Q: The target is the minor tail protein: MAVGMTAYLANKLLDHVFRNVAYTPPAVVYFRPHIGDPGALGTANGSANTTRYAMSFGVAGASTAGQIALTNFPEHTLNATETITHGSIWDAASGGNCLITGQATVSKGGVSGDIIRLASDIVGITPIAA

The starting nanobody, numbered sequentially, is: EVQLVESGGGLVQPGRSLTLSCAASGFTVYDYMMGWYRQAPGKQRELVAAIQYSVTDYADSVKGRFTISRDNAKNSIYLQMNSLRPEDTALYYCARMVGYDDDDDYFYWGQGTQVTVSS

Modelled complex:
Amino acid sequence: MAVGMTAYLANKLLDHVFRNVAYTPPAVVYFRPHIGDPGALGTANGSANTTRYAMSFGVAGASTAGQIALTNFPEHTLNATETITHGSIWDAASGGNCLITGQATVSKGGVSGDIIRLASDIVGITPIAA
Amino acid sequence: EVQLVESGGGLVQPGRSLTLSCAASGFTVYDYMMGWYRQAPGKQRELVAAIQYSVTDYADSVKGRFTISRDNAKNSIYLQMNSLRPEDTALYYCARMVGYDDDDDYFYWGQGTQVTVSS
Repeated sequence: MAVGMTAYLANKLLDHVFRNVAYTPPAVVYFRPHIGDPGALGTANGSANTTRYAMSFGVAGASTAGQIALTNFPEHTLNATETITHGSIWDAASGGNCLITGQATVSKGGVSGDIIRLASDIVGITPIAA
Repeated sequence: EVQLVESGGGLVQPGRSLTLSCAASGFTVYDYMMGWYRQAPGKQRELVAAIQYSVTDYADSVKGRFTISRDNAKNSIYLQMNSLRPEDTALYYCARMVGYDDDDDYFYWGQGTQVTVSS
């Protein structure tokens, strides 16, 4: 149903900022393609190819305050006839914690053996102070 | 040492209820994404329910019938299974779904507890 920051990431950031609890950043975050809403924990509707792809991001706020943008373009090979509609971002290549879920602006589909490229991804926390 | 011990499986008639339990040791269940998986004969293991903090997710086939819960004092998770159907027949596994380094980033699994739903 709803996509966005998971409870895991939200709680880690809140504890880090407001309770002086250390939060070790993941060395690498990973993208997982989905054929539907990943759910609140990121565990639903994964693509048949379970590979997660290392992501690289630019500096937060470089273009828009409170946003960070993908700088690489991973390629996902389909292992079935699927349409990729959603994604999730994880702190590990397998297992780990889901940090973010998101809905693709444009769904992309194909058959087994087809390659879907992640062309862009923007993650944000909206600044509301005026 | 991480250990997960499932219990509560059995033979039940369709429409009845069963509660599975998973006692964990060697780690604190609250700190991890925990889940129940099941595997029917000849099929792949599938996620049934997951919990992290107060957030839960369910497979579509069990929504409204199954409830995952956690008791932090007992370091345990549970699966309440209501309105059981023959297609729920499977070996049910408790899992810890989070690793904390690359060399150990796999799920930990219990031994499983058998649920058989038949008339």

A: All structures and outcomes here are computed predictions, not experimental measurements.

Q: The first step is M to N at position 97 in the binder's CDR3, where methionine grazes target T43, G95 and G96. Is binding tightened or loosened?

A: Tightened, by the look of the prediction. Asparagine rests against target G95 and hydrogen-bonds to the G96 backbone, so a short amide probably suits this glycine-rich loop. Binder D57 and Y100 also gain bonds to the backbones of target G42 and T24, respectively. This design becomes the reference, the best so far, on which replacements are made.

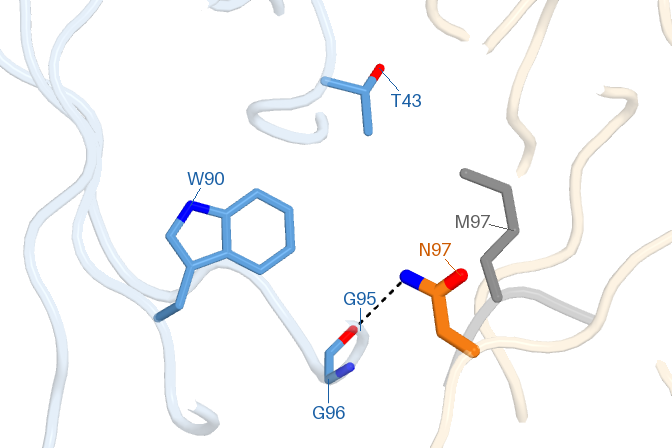
M to N at position 97, with the old side chain gray, the new orange, and target T43, W90, G95 and G96 blue. The close-ups each come from a single predicted structure, whose polar contacts are dashed; the text goes by what most predictions agree on, which may be fewer bonds.

Q: Next come T to I at position 56 in CDR2, which brushes target L41, and V to N at position 98 in CDR3, which bonds backbone to backbone with target G96. Any binding benefit?

A: Yes, a large predicted benefit. Both positions keep their contacts, which leaves the gain poorly explained, although binder D57 now leans on target T43 and binder Y106 on target S94. Neither replacement can take sole credit, and both join N97 in the reference.

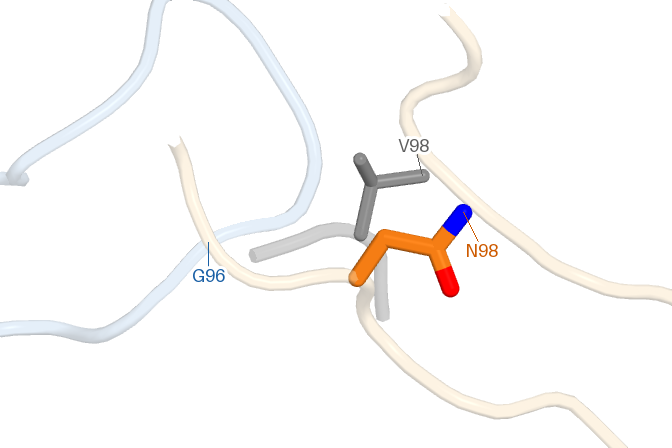
V to N at position 98, beside target G96.

Q: Binder N97 contacts target G95 and G96. Does N to L at position 97 leave affinity intact?

A: No, predicted affinity drops sharply. Leucine only skims those glycines. It is similar in size to asparagine but its side chain cannot hydrogen-bond, which is the likely problem.

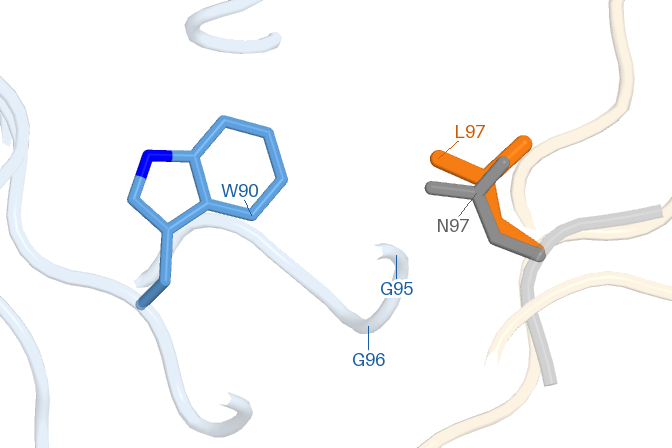
N to L at position 97, near target W90, G95 and G96.

Q: In CDR2, I51 grazes target L41, while V55 lies against A40 and L41. With I to W at position 51 and V to M at position 55, would the variant bind less well than the reference?

A: No, about as well, as modelled. The larger side chains make the same contacts, so their bulk apparently adds little. Neither is kept.

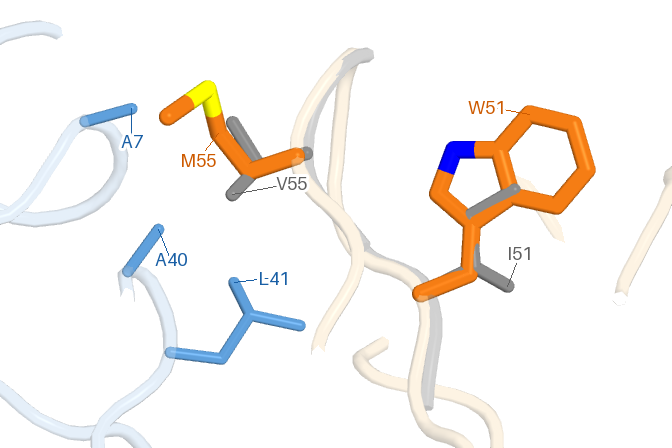
I to W at position 51 and V to M at position 55, with target A7, A40 and L41.

Q: G99 in CDR3 lightly touches the target's own N97. Should G to K at position 99 be avoided?

A: Not necessarily; it's predicted to be neutral. Lysine makes the same faint contact and seems to find no partner for its charge. Glycine stays.

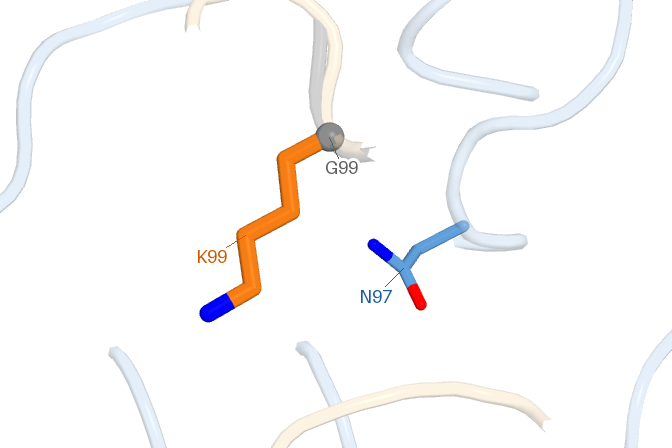
G to K at position 99, beside target N97.

Q: Y58 in CDR2 just reaches target A44. With Y to L at position 58, is binding tightened or loosened?

A: Seemingly neither, in the prediction. Leucine has no lasting target contact, suggesting that this position is peripheral. The reference is unchanged.

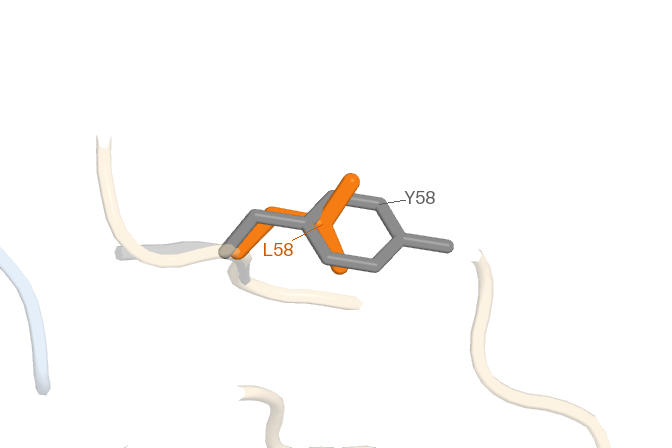
Y to L at position 58, with no target residue close enough to show.

Q: In CDR3, G99 brushes target N97 and F107 rests on target G95. Any benefit from G to D at position 99 with F to D at position 107?

A: None. The pair is a predicted liability. D99 grazes target Y8 and N97, and D107 hardly meets G95. Losing the ring's packing or adding charge to an already acidic CDR3 could be responsible.

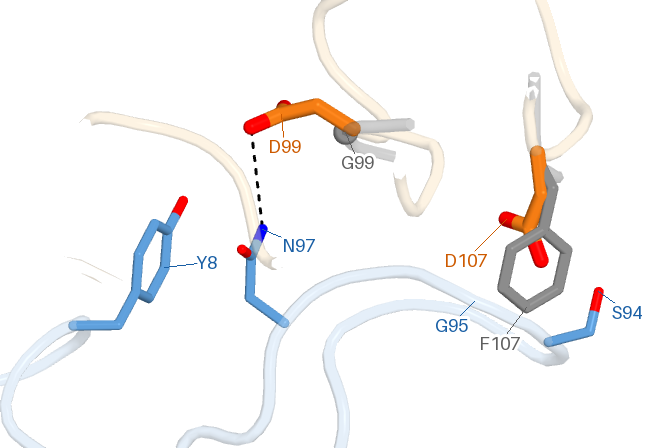
G to D at position 99 and F to D at position 107, with target Y8, S94, G95 and N97.

Q: Y53 in CDR2 sits against the target's helical residues A7 and Y8. Does Y to W at position 53 leave affinity intact?

A: Yes, computed affinity is intact. Tryptophan keeps those contacts and reaches target N11, but the wider ring appears to offer no advantage and is not adopted.

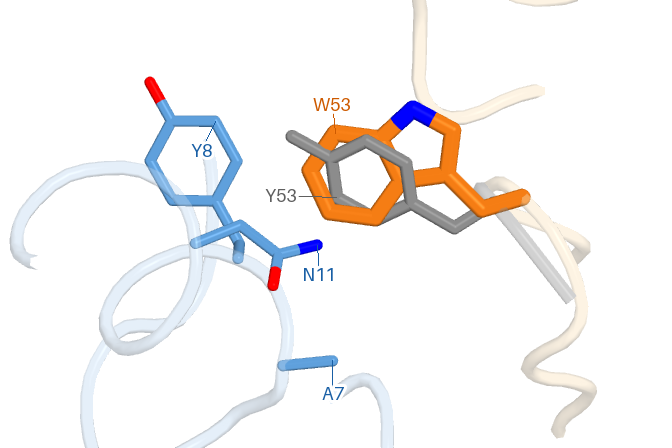
Y to W at position 53, with target A7, Y8 and N11.

Q: Binder N98 has its backbone bond to target G96, and binder F107 covers the adjacent G95. Would N to V at position 98 with F to L at position 107 bind less well?

A: Yes, far less well, by prediction. The binder shifts, leaving V98 just touching target T43 and L107 without a stable contact, while binder D57 loses bonds to the target's G42 and T43 backbone. The original pair may help seat CDR3.

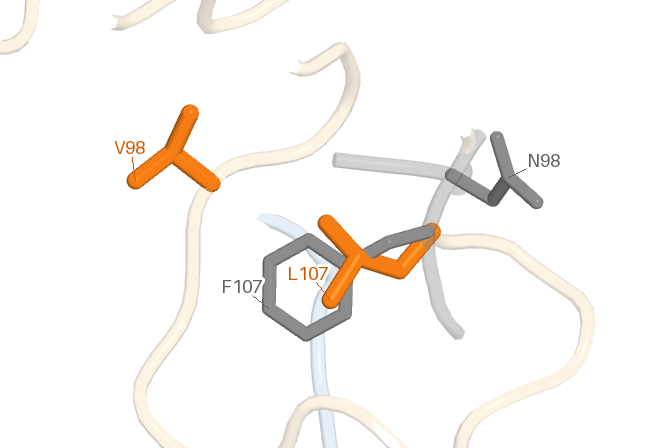
N to V at position 98 and F to L at position 107, with the old binder overlaid on the new pose.

Q: Binder V55 contacts target A40 and L41, and binder D57 hydrogen-bonds along the target backbone from A40 to T43. Should V to Y at position 55 with D to L at position 57 be avoided?

A: Yes, expected binding drops steeply. No reliable bound arrangement emerges, so the new contacts are unknown. Lost hydrogen bonds and crowding are both plausible causes.

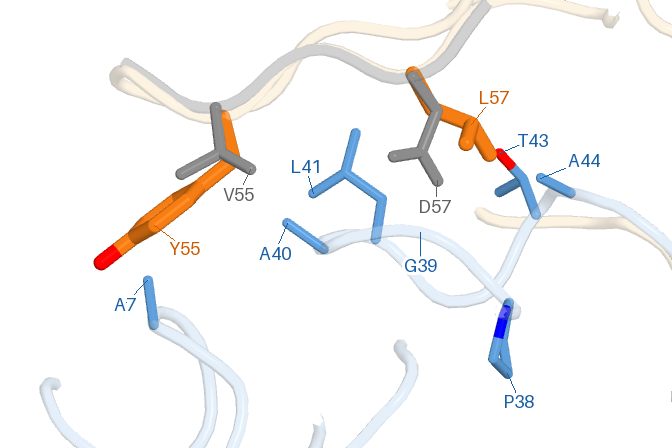
V to Y at position 55 and D to L at position 57, overlaid on the earlier pose near target G39, A40, L41 and T43.

Q: Y100 in CDR3 bonds to the backbone of target T24 and nestles against P25, P26 and D91. Does Y to S at position 100 tighten or loosen binding?

A: It loosens it greatly, in the model. Serine merely brushes target Y8. Aromatic rings pack well against prolines, and serine probably lacks both the surface and the reach.

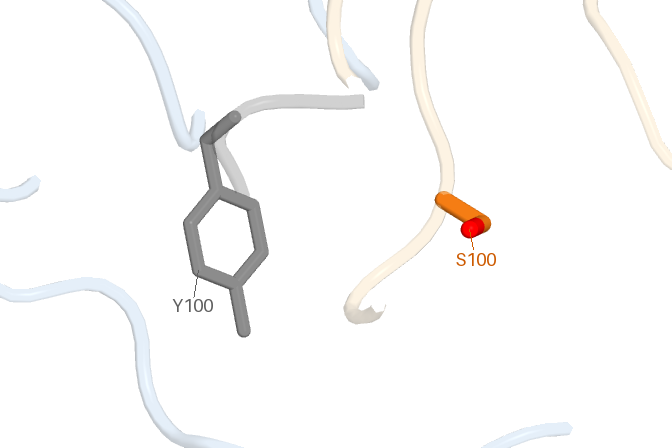
Y to S at position 100, with the old binder superimposed on the new pose.

Q: Binder N97 and F107 both meet target G95, and the asparagine bonds to G96. Any benefit from N to M at position 97 with F to K at position 107?

A: None; they're a severe predicted liability. Neither new residue holds on to the target, and the binder moves, presumably because its grip on the glycine loop is gone.

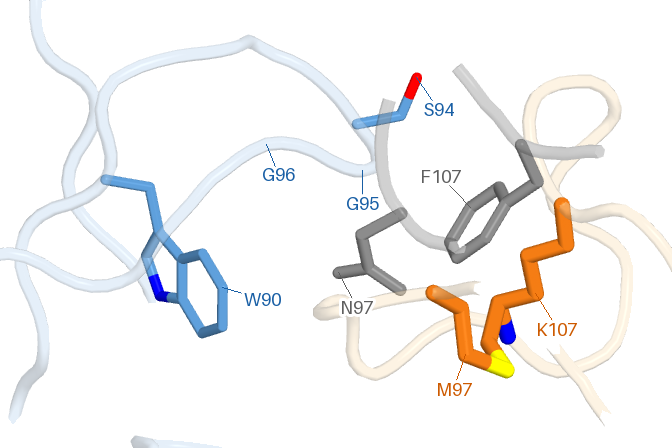
N to M at position 97 and F to K at position 107, with target W90, S94, G95 and G96.

Q: Binder N98 bonds to target G96 through its backbone. Does N to Y at position 98 preserve affinity?

A: No, modelled affinity falls a long way. Tyrosine lies against target G95, but the backbone bond disappears, as does binder Y100's bond to target T24. The bulky ring may disturb how CDR3 sits.

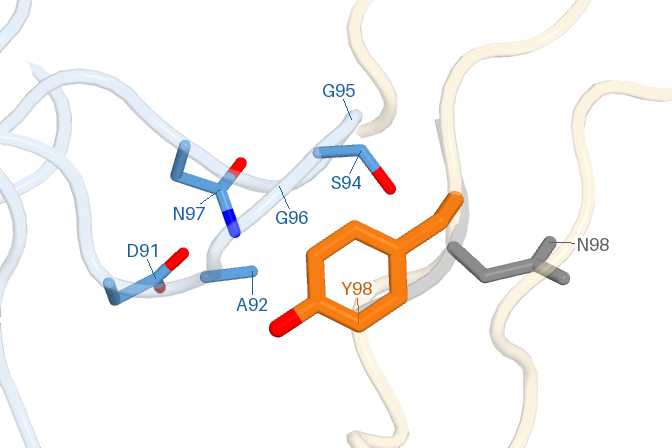
N to Y at position 98, with target D91, A92, S94, G95, G96 and N97.

Q: Binder Y53 contacts target A7 and Y8, and binder D57 bonds along the target's A40 to T43 stretch. Would Y to L at position 53 with D to G at position 57 bind less well?

A: No, it's predicted to bind about as well. Leucine keeps the helix contacts, while glycine loses those hydrogen bonds and only grazes target L41. The contacts don't explain why this costs so little. The reference stands.

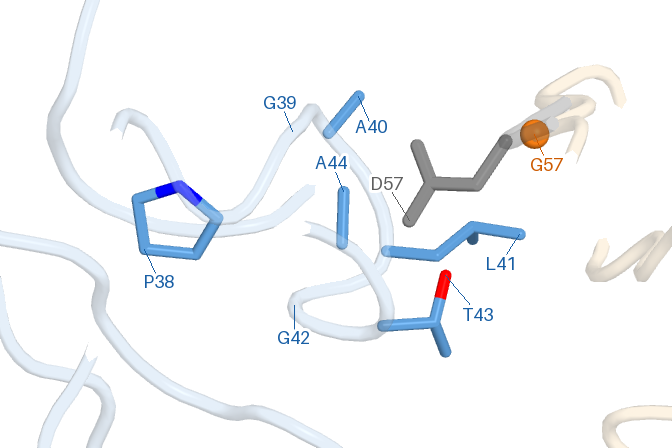
D to G at position 57, beside target P38 through A44.

Q: Binder N97 engages target G95 and G96, whereas D101 in CDR3 has no regular partner. Should N to M at position 97 with D to Q at position 101 be avoided?

A: Yes, computed binding drops heavily. Glutamine gains a hydrogen bond to target T24, but methionine scarcely reaches G96. Losing the asparagine's bond may outweigh that gain.

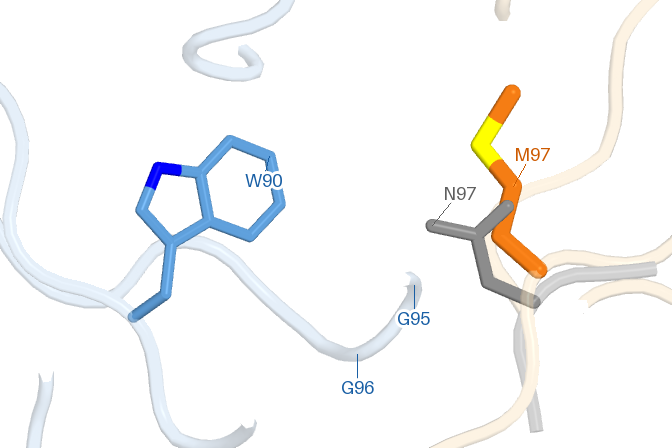
N to M at position 97, near target W90, G95 and G96.

Q: And with N to M at position 97 alone, at that same glycine contact, is binding tightened or loosened?

A: Much loosened, according to the prediction. Methionine rests on target G95 but makes no bond to G96. As with leucine, this points to the missing amide.

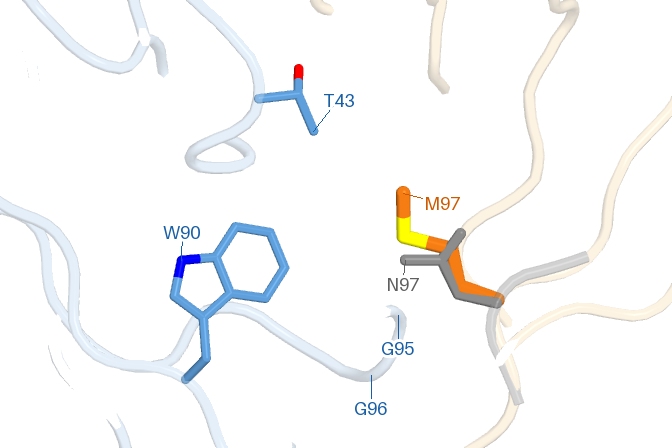
N to M at position 97, with target T43, W90, G95 and G96.

Q: Binder I56 skims target L41. Any benefit from I to T at position 56 with N to M at position 97, which replaces the asparagine bonded to target G96?

A: None. It's a major liability in the model. Threonine likewise skims L41, and methionine again meets G95 without the hydrogen bond. Methionine alone already does comparable harm, so this says little about position 56.

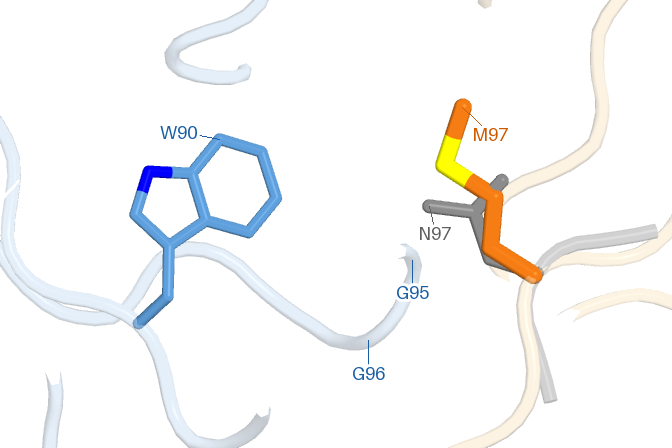
N to M at position 97, beside target W90, G95 and G96.

Q: Which design is best overall?

A: The one from the second step, carrying I56, N97 and N98, which is predicted to bind far better than the start: EVQLVESGGGLVQPGRSLTLSCAASGFTVYDYMMGWYRQAPGKQRELVAAIQYSVIDYADSVKGRFTISRDNAKNSIYLQMNSLRPEDTALYYCARNNGYDDDDDYFYWGQGTQVTVSS

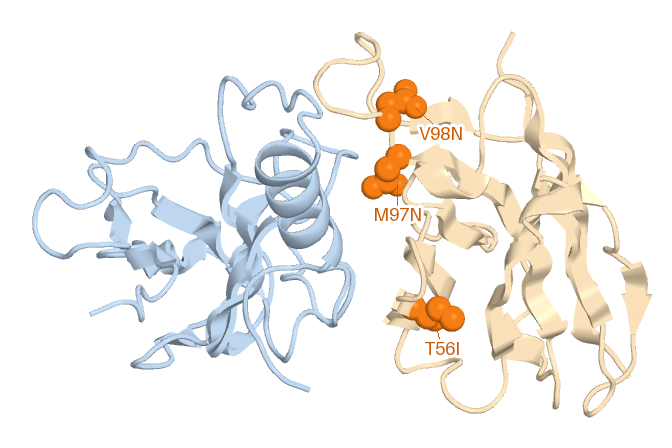
The final complex, with the target pale blue, the binder pale orange and the changed side chains as orange spheres.

Q: What does this target want from a binder?

A: The predictions favor a CDR3 fitted to the target's G95 and G96. The clearest preferences are asparagine at binder position 97, bonding to that loop's backbone, and tyrosine at 100, against target P25 and P26. They also favor keeping binder N98 and F107, though F107 is only ever replaced alongside another residue.

CDR2 meets the target helix and the loop around L41, and looks more tolerant, accepting other hydrophobic side chains at 53 and 55. Binder D57 bonds extensively there, yet glycine is tolerated when paired with L53.

The predictions disfavor leucine or methionine at 97, tyrosine at 98, serine at 100, and tyrosine at 55 combined with leucine at 57.